Side-chain changes in a minibinder against an Acinetobacter gerneri CheW-like protein

The target was a CheW-like domain-containing protein from Acinetobacter gerneri, possibly one domain of it: MNNLIFNQNDHHELQHLITASSGLVDAYMIECFENIPMLLPQNIILSAIDCETDAKLIYWHDQPLAVYPIHHPNRKKGVALVIEAENQSDRFVLLCDAMPKAVRIRISELVDDLEQELSPHIYQVVRFMEQLYQIPDLDTIQAIAQKSKIPA

The starting design was a minibinder of 70 residues: QRFRIFIRFFRRISRRSFERLIRKVLEKLEESDGDDSDEAEELLSILESMYPAFFGDDDFEEFILQIRRQ

Structure prediction before any mutation:
């Protein structure tokens, strides 16, 4: 039902809040080359854009976004995921092999996995339903992407 | 440090979304011609019922007053 007060995006946000109030998080599992997949809340992924994997900048709504590649090095085409940030100027792109897979996470069932050796860009590894996921350090990844950004 | 960073980030985004929807409902209540007022009050009631999940025991009426002063 299209509510005159709420548009379609508003209803999607409301449904997200209803889900969250029940202790569930709609997340994406994002495959990473030679790493366990990332787990990120769906609501921080603003857009998914088909692109070529050699892109060093992606323009989104006239904003040039720095790119952090996580795709297989032999892939020529991939998907750019626009990642929300605290400040809009800090938005950046994760450049992936393919569209991420949706996963519904029950917060009470997430368990720390302290036995994994962490790369420097990972805050934490968690286990859910017998699968390992990394929780990435998005601030560090964003900073790395910005350093590789090529001025026009 | 378990999944606290993931949960903290998720909660911050959820609180911002909650605030945005509340502001939109309150704006309609101030501009309403009657029919929209009934729908807006129903949506406000739904949002109020969820408020403790995101803000805990913070006073919802105080939160509304703060939003309206802006």
């Amino acid at each position: 039902m299209n509510n005159l007060i709420f548009n379609q995006n508003d209803h999607h946000e409301l449904q997200h809040l209803i889900t969250a109030s029940s202790g569930l998080v709609d997340a994406y599992m994002i495959e990473c080359f030679e790493n366990i997949p990332m787990l990120l809340p769906q609501n921080i992924i603003l857009s998914a854009i088909d692109c070529e994997t050699d892109a060093k900048l992606i323009y989104w709504h006239d904003q040039p976004l720095a790119v952090y590649p996580i795709h297989h090095p032999n892939r020529k085409k991939g998907v750019a995921l626009v990642i929300e940030a605290e400040n809009q100027s800090d938005r950046f792109v994760l450049l992936c092999d393919a569209m991420p897979k949706a996963v519904r996470i029950r917060i009470s069932e997430l368990v720390d996995d302290l036995e994994q050796e962490l790369s420097p860009h990972i805050y934490q590894v968690v286990r859910f339903m017998e699968q390992l996921y990394q929780i990435p350090d998005l601030d560090t990844i964003q900073a790395i992407a910005q350093k590789s950004k090529i001025p026009a | 440090q378990r999944f606290r960073i993931f949960i903290r980030f998720f909660r911050r985004i959820s609180r911002r979304s909650f605030e945005r929807l509340i502001r939109k409902v309150l704006e309609k209540l101030e501009e309403s011609d009657g029919d929209d007022s009934d729908e807006a009050e129903e949506l406000l009631s739904i949002l109020e019922s969820m408020y403790p999940a995101f803000f805990g025991d913070d006073d919802f009426e105080e939160f509304i007053l703060q939003i309206r002063r802006q």

In the starting model, the binder's first helix lay across target Leu17, Ala20, Val25, Pro41 and Ile44, with salt bridges to target Asp10, Glu13 and Glu86. The binder's N-terminal loop met target Ile107, Leu110 and Asp112, and its second helix covered target Ile5, Phe6, Leu17, Ile18 and Ser21. All structures and binding outcomes here were computed predictions, and none was measured experimentally. Each variant was made from the best design so far, called the parent, and compared with it.

M50E was predicted to bind far worse and was dropped. In the second helix, binder Met50 had rested against target Leu17, Ile18 and Ser21. With glutamate there, the binder could not be placed on the target with confidence. A likely reason was the cost of burying a charge against a mostly nonpolar patch.

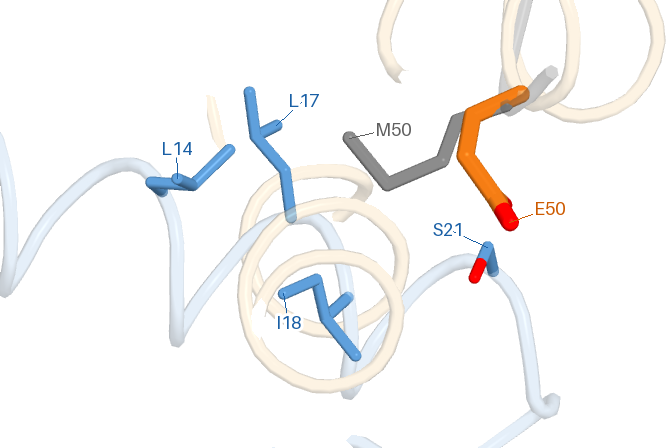
M50E laid onto the parent's pose near target Leu14, Leu17, Ile18 and Ser21, with the old side chain gray, the new one orange and target residues blue. Each close-up shows one of several predicted models, with close polar atoms joined by dashes; the text follows the consensus of the predictions, so the two can differ.

S14H was expected to enhance affinity and became the parent. In the first helix, binder Ser14 had made a hydrogen bond to target His16, whereas histidine lay against target Leu17, Ala20 and Val25. The ring probably filled space that serine was too small to reach. Elsewhere, binder Phe3 lost its contacts with target Ile107, Leu110 and Asp112.

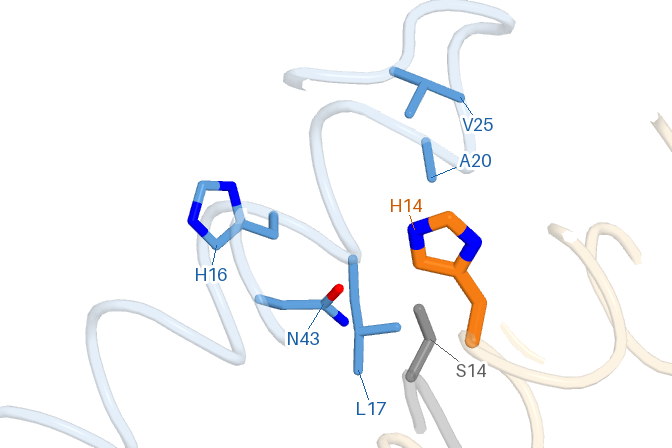
S14H beside target His16, Leu17, Ala20 and Val25.

R16Y/E39N ranked worse, so the parent stayed. Binder Arg16 in the first helix had only grazed target Ala85 and Glu86, and tyrosine settled against both and Glu84. In the second helix, the shorter Asn39 kept little of Glu39's contact with target Ile5. Binder His14 also traded target Ala20 for a hydrogen bond to His16. Removing a positive charge near two glutamates may have hurt, but the changes were not tested separately.

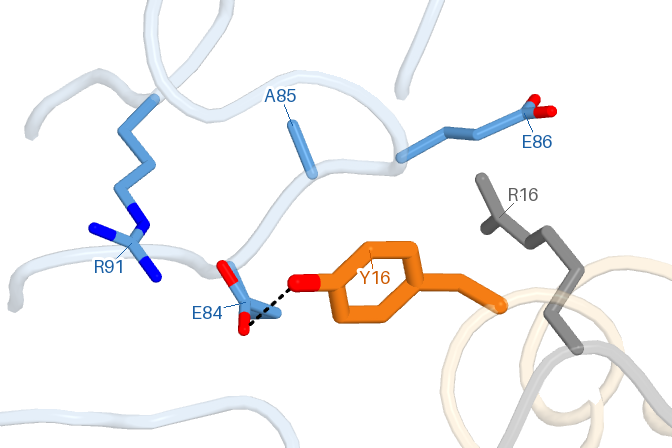
R16Y beside target Glu84, Ala85 and Glu86.

F3S was predicted to bind more tightly and was carried forward. Phe3, in the binder's N-terminal loop, had no stable contact in this parent. Serine touched target Val111 and formed a hydrogen bond to Asp112, while its backbone bonded to that of target Leu110. Binder Arg2 gained contact with target Ser108, and binder Phe10 left target Pro41 and gained Ala20 and Ile107. A small polar residue seemed to let the two loops lie close together.

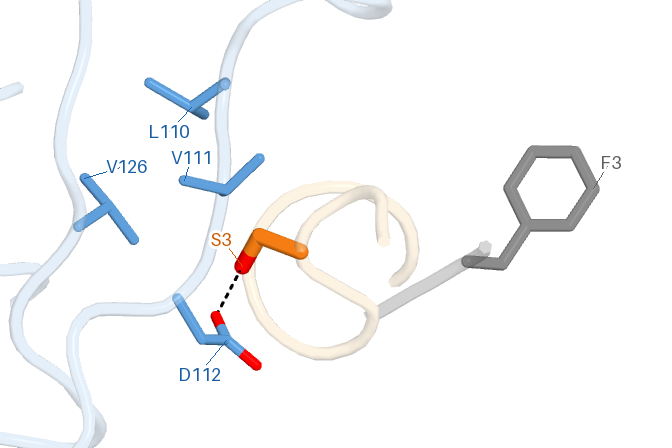
F3S near target Leu110, Val111 and Asp112, with the old binder laid onto the new pose.

R20Y/V25M was expected to reduce affinity and was not kept. Both changes lay in the first helix. Binder Arg20 had formed salt bridges with target Asp10 and Glu13, while tyrosine only touched Asp10 and hydrogen-bonded to it. Binder Val25 had rested on target Phe6, and methionine reached target Ile5 instead. The lost charge pairing, the shifted packing or both could have been responsible.

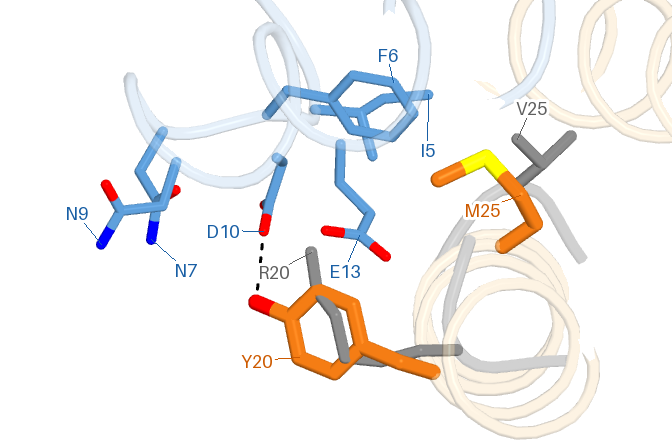
R20Y/V25M near target Ile5, Phe6, Asp10 and Glu13.

R20K/D35E ranked better, and both changes passed into the parent. Binder Lys20 lay against target Glu13 and kept that salt bridge, though not arginine's bridge to Asp10. Position 35, in the second helix, made no lasting contact as either residue. Binder Ser3 added packing against target Leu110. These small shifts did not clearly explain the gain.

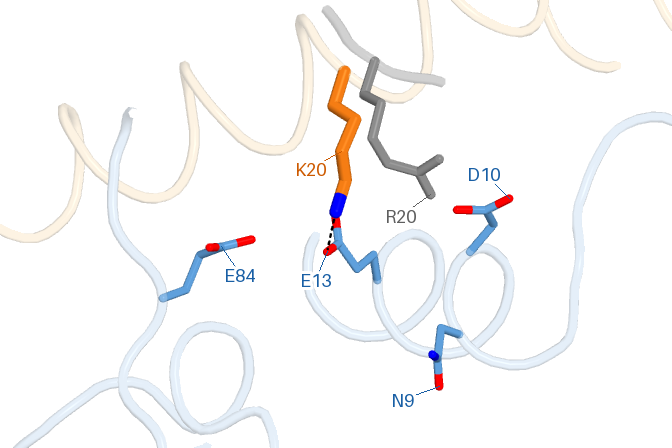
R20K beside target Asn9, Asp10, Glu13 and Glu84.

R12E/K28I was predicted to bind much more weakly and was discarded. In the first helix, binder Arg12 had paired with target Asp139, and glutamate found no steady partner. Further along, Ile28 kept Lys28's contact with target Ile5 and added Phe6. Binder Ser3 lost packing against target Leu110 and Asp112, as did binder His14 against Pro41. Charge reversal near an acidic residue was a plausible cause, though no variant isolated it.

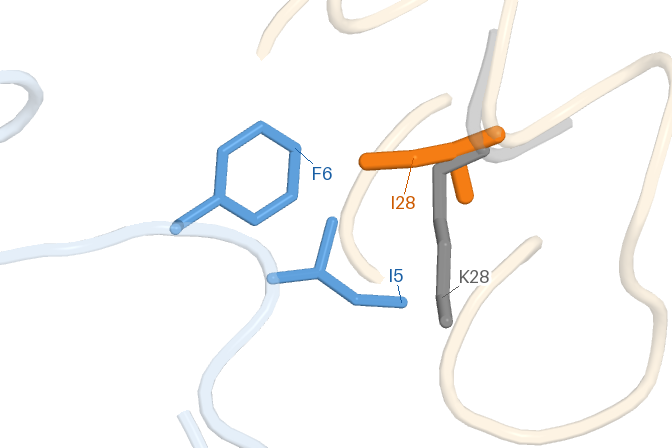
K28I beside target Ile5 and Phe6.

R4S/I13L ranked far worse, leaving the parent in place. At the start of the first helix, binder position 4 only brushed target Asp112 as either arginine or serine. Binder Leu13 met target Pro41 and Ile44, as isoleucine had. Packing was lost between binder Ser3 and target Asp112, and between binder His14 and target Ala20. The contacts did little to explain so large a drop, although arginine's charge or isoleucine's branching may have mattered.

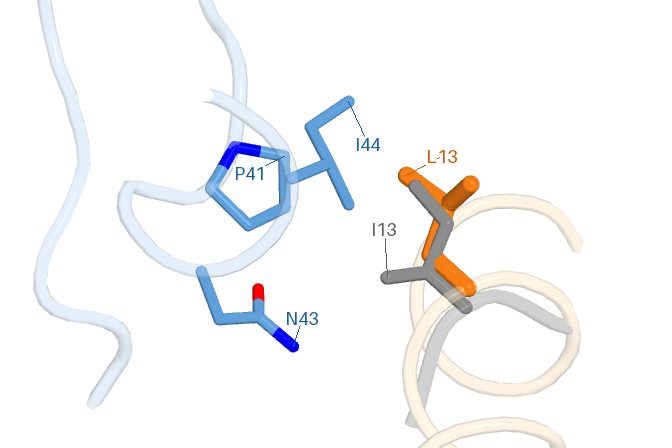
I13L beside target Pro41, Asn43 and Ile44.

R2P/D36E was expected to help and became the parent. In the binder's loop, proline touched target Ser108 just as arginine had. In the second helix, Asp36 had scarcely reached target Ile5, whereas the longer glutamate lay against both Leu4 and Ile5. Binder Lys24 also gained target Phe6. A stiffer loop or the extra reach toward the target's N-terminus could have accounted for the result.

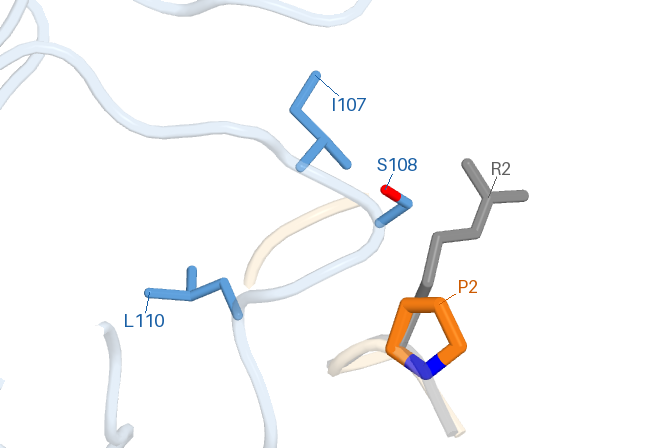
R2P near target Ile107, Ser108 and Leu110.

E39Q left predicted binding about the same and was not adopted. Binder Glu39 had lain along target Asn2, Leu4 and Ile5, with hydrogen bonds to the backbone of the latter two. Glutamine retained only the packing and bond with Leu4. This suggested that neither the charge nor the other contacts contributed much.

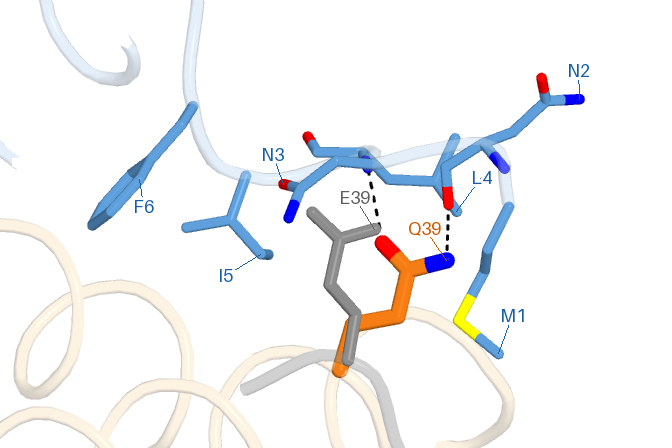
E39Q beside the target's N-terminal residues, Met1 to Phe6.

F18I/L43N was expected to reduce affinity sharply and was dropped. In the first helix, binder Ile18 still touched target Leu17, as phenylalanine had. In the second, Leu43 had covered target Met1, Ile5 and Phe6, and asparagine kept only Phe6. Binder Phe6 and Phe9 also lost target Val25 and Pro41, respectively. A polar amide probably suited the nonpolar patch poorly, but the smaller residue at position 18 may have shared the blame.

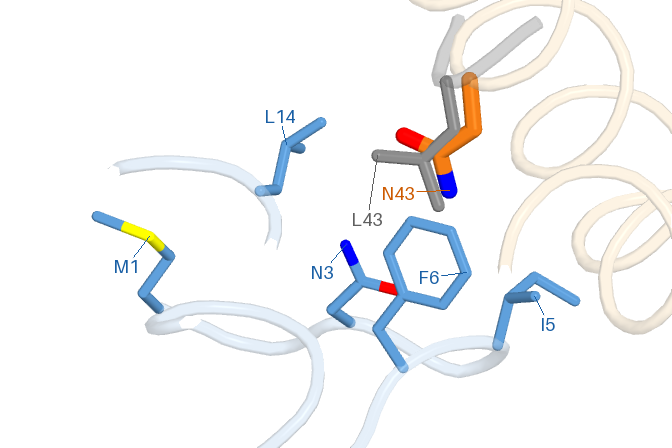
L43N near target Met1, Ile5, Phe6 and Leu14.

E36I/E39W ranked about level with the parent, which was retained. Binder Ile36 kept target Leu4 but lost Ile5. Binder Trp39 touched only target Asn2, without glutamate's backbone hydrogen bonds. This stretch of the second helix appeared to tolerate very different side chains.

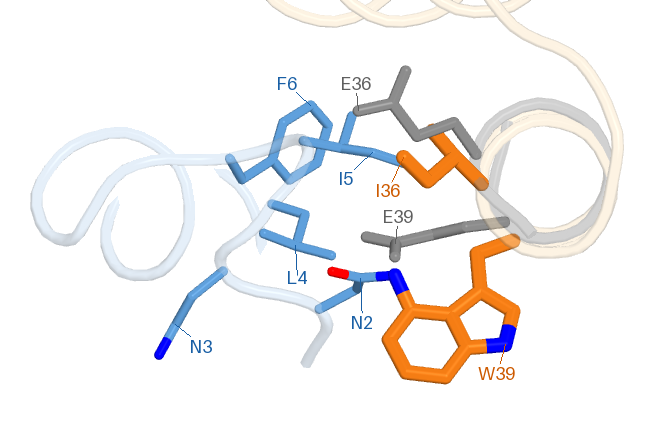
E36I/E39W beside target Asn2, Leu4 and Ile5.

F10L made little difference to predicted affinity, and the parent stayed. In the first helix, binder Phe10 had contacted target Ala20, Val25 and Ile107, and leucine kept the latter two. Among other shifts, binder Phe9 lost target Pro41 and gained Tyr123. A smaller hydrophobic residue seemed sufficient at position 10.

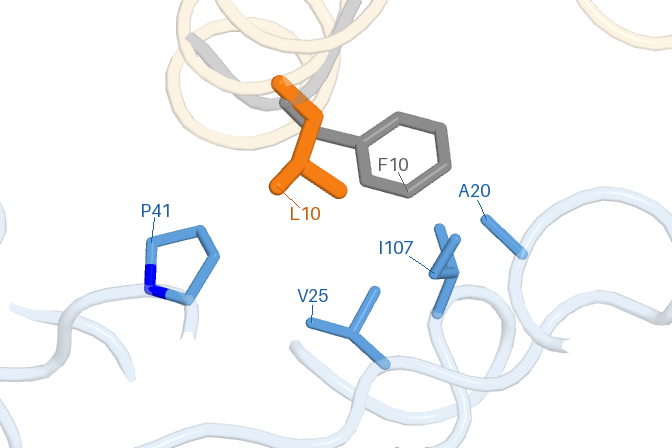
F10L among target Ala20, Val25, Pro41 and Ile107.

K24T was predicted to bind about as well as the parent and was not kept. Binder Lys24, in the first helix, had touched target Phe6 and Asp10 and formed a salt bridge with the latter. Threonine kept only the Phe6 contact. The bridge apparently added little, as is common for charge pairs open to water.

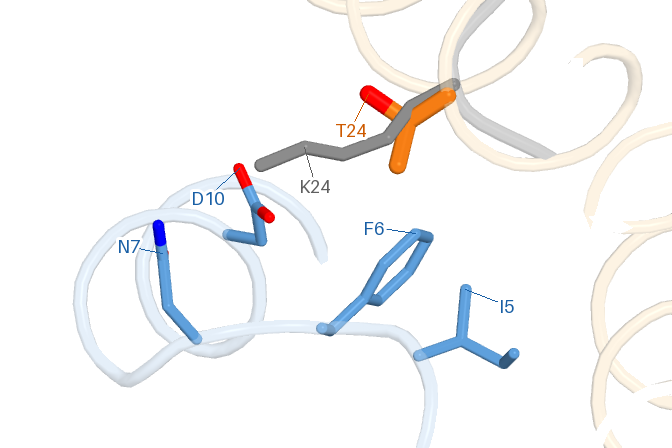
K24T beside target Phe6 and Asp10.

I5Q was expected neither to help nor to hurt, and was set aside. Early in the first helix, binder Ile5 had leaned on target Tyr123 and Gln124, while glutamine met only Gln124. Hydrophobic contact with the tyrosine seemed dispensable from this position.

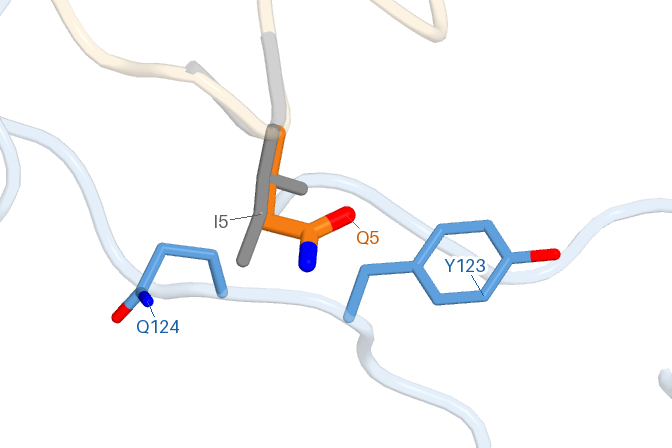
I5Q beside target Tyr123 and Gln124.

E39L ranked about the same, so the parent was unchanged. Leucine touched target Leu4 but gave up binder Glu39's contacts with target Asn2 and Ile5 and its backbone hydrogen bonds. As with glutamine and tryptophan, the result suggested that these bonds were not essential.

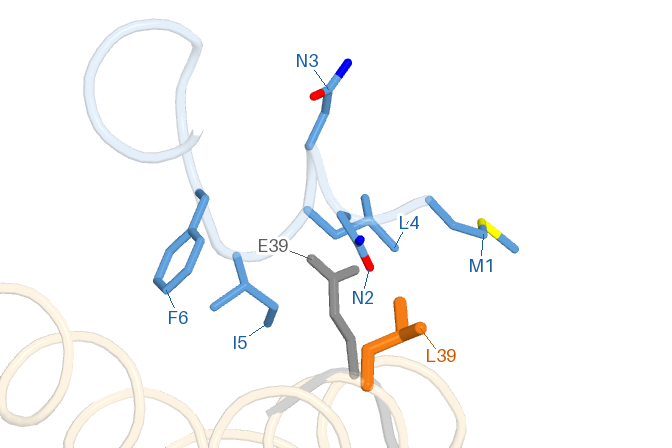
E39L near target Asn2, Leu4 and Ile5.

F10L/F54L was predicted to bind better and was carried forward. Binder Leu10 again kept target Val25 and Ile107 and lost Ala20. In the second helix, Leu54 covered target Leu17, Ala20 and Ser21, as phenylalanine had. Binder Phe9 gained target Tyr123, and binder His14 gave up target Ala20 and Pro41 while forming a hydrogen bond to His16. Because F10L alone had been neutral in the same parent, the gain probably came from F54L or from the pairing. The leucines may have fitted more easily around target Ala20, though the unchanged contacts at position 54 did not show why.

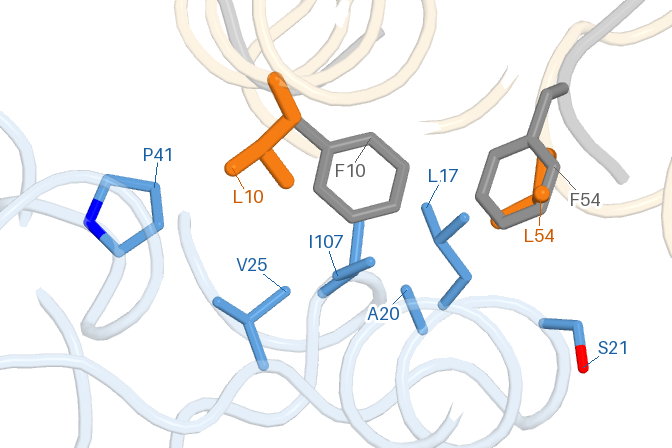
F10L/F54L among target Leu17, Ala20, Ser21, Val25 and Ile107.

This variant was the best overall and ranked far better than the start. It carried R2P/F3S/F10L/S14H/R20K/D35E/D36E/F54L: QPSRIFIRFLRRIHRRSFEKLIRKVLEKLEESDGEESDEAEELLSILESMYPALFGDDDFEEFILQIRRQ

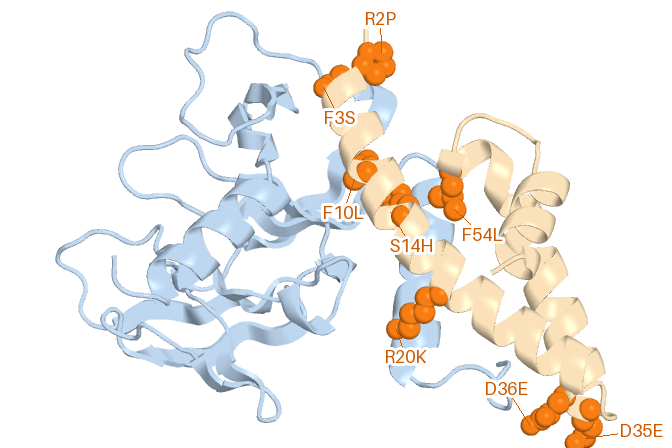
The whole final complex, with the target pale blue, the binder pale orange and side chains that differ from the start as orange spheres.

Overall, the predictions favored a hydrophobic face spread over both binder helices. In the final model, binder Phe6, Ile7, Phe9, Leu10 and Ile13 covered the surface that included target Val25, Leu39, Leu40, Pro41, Ile44, Ile107 and Ile135. Binder Phe18, Met50 and Leu54 gathered around target Leu17, and binder Leu21, Val25 and Leu43 around target Phe6. Leucine served well at binder positions 10 and 54 together. The clearest single preferences were for a small hydrogen-bonding residue at position 3, beside the target's Leu110 to Asp112 loop, and for histidine over serine at position 14. Positive residues at binder positions 12, 16 and 20 faced acidic parts of the target, and every variant that removed one ranked worse, although each also carried a second change.

The predictions argued most directly against a negative charge at binder position 50. They also strongly disfavored R12E/K28I, F18I/L43N and R4S/I13L, without showing which member of each pair was responsible. Binder positions 5, 24, 36 and 39 accepted quite different side chains with little predicted effect, and appeared to offer the most freedom.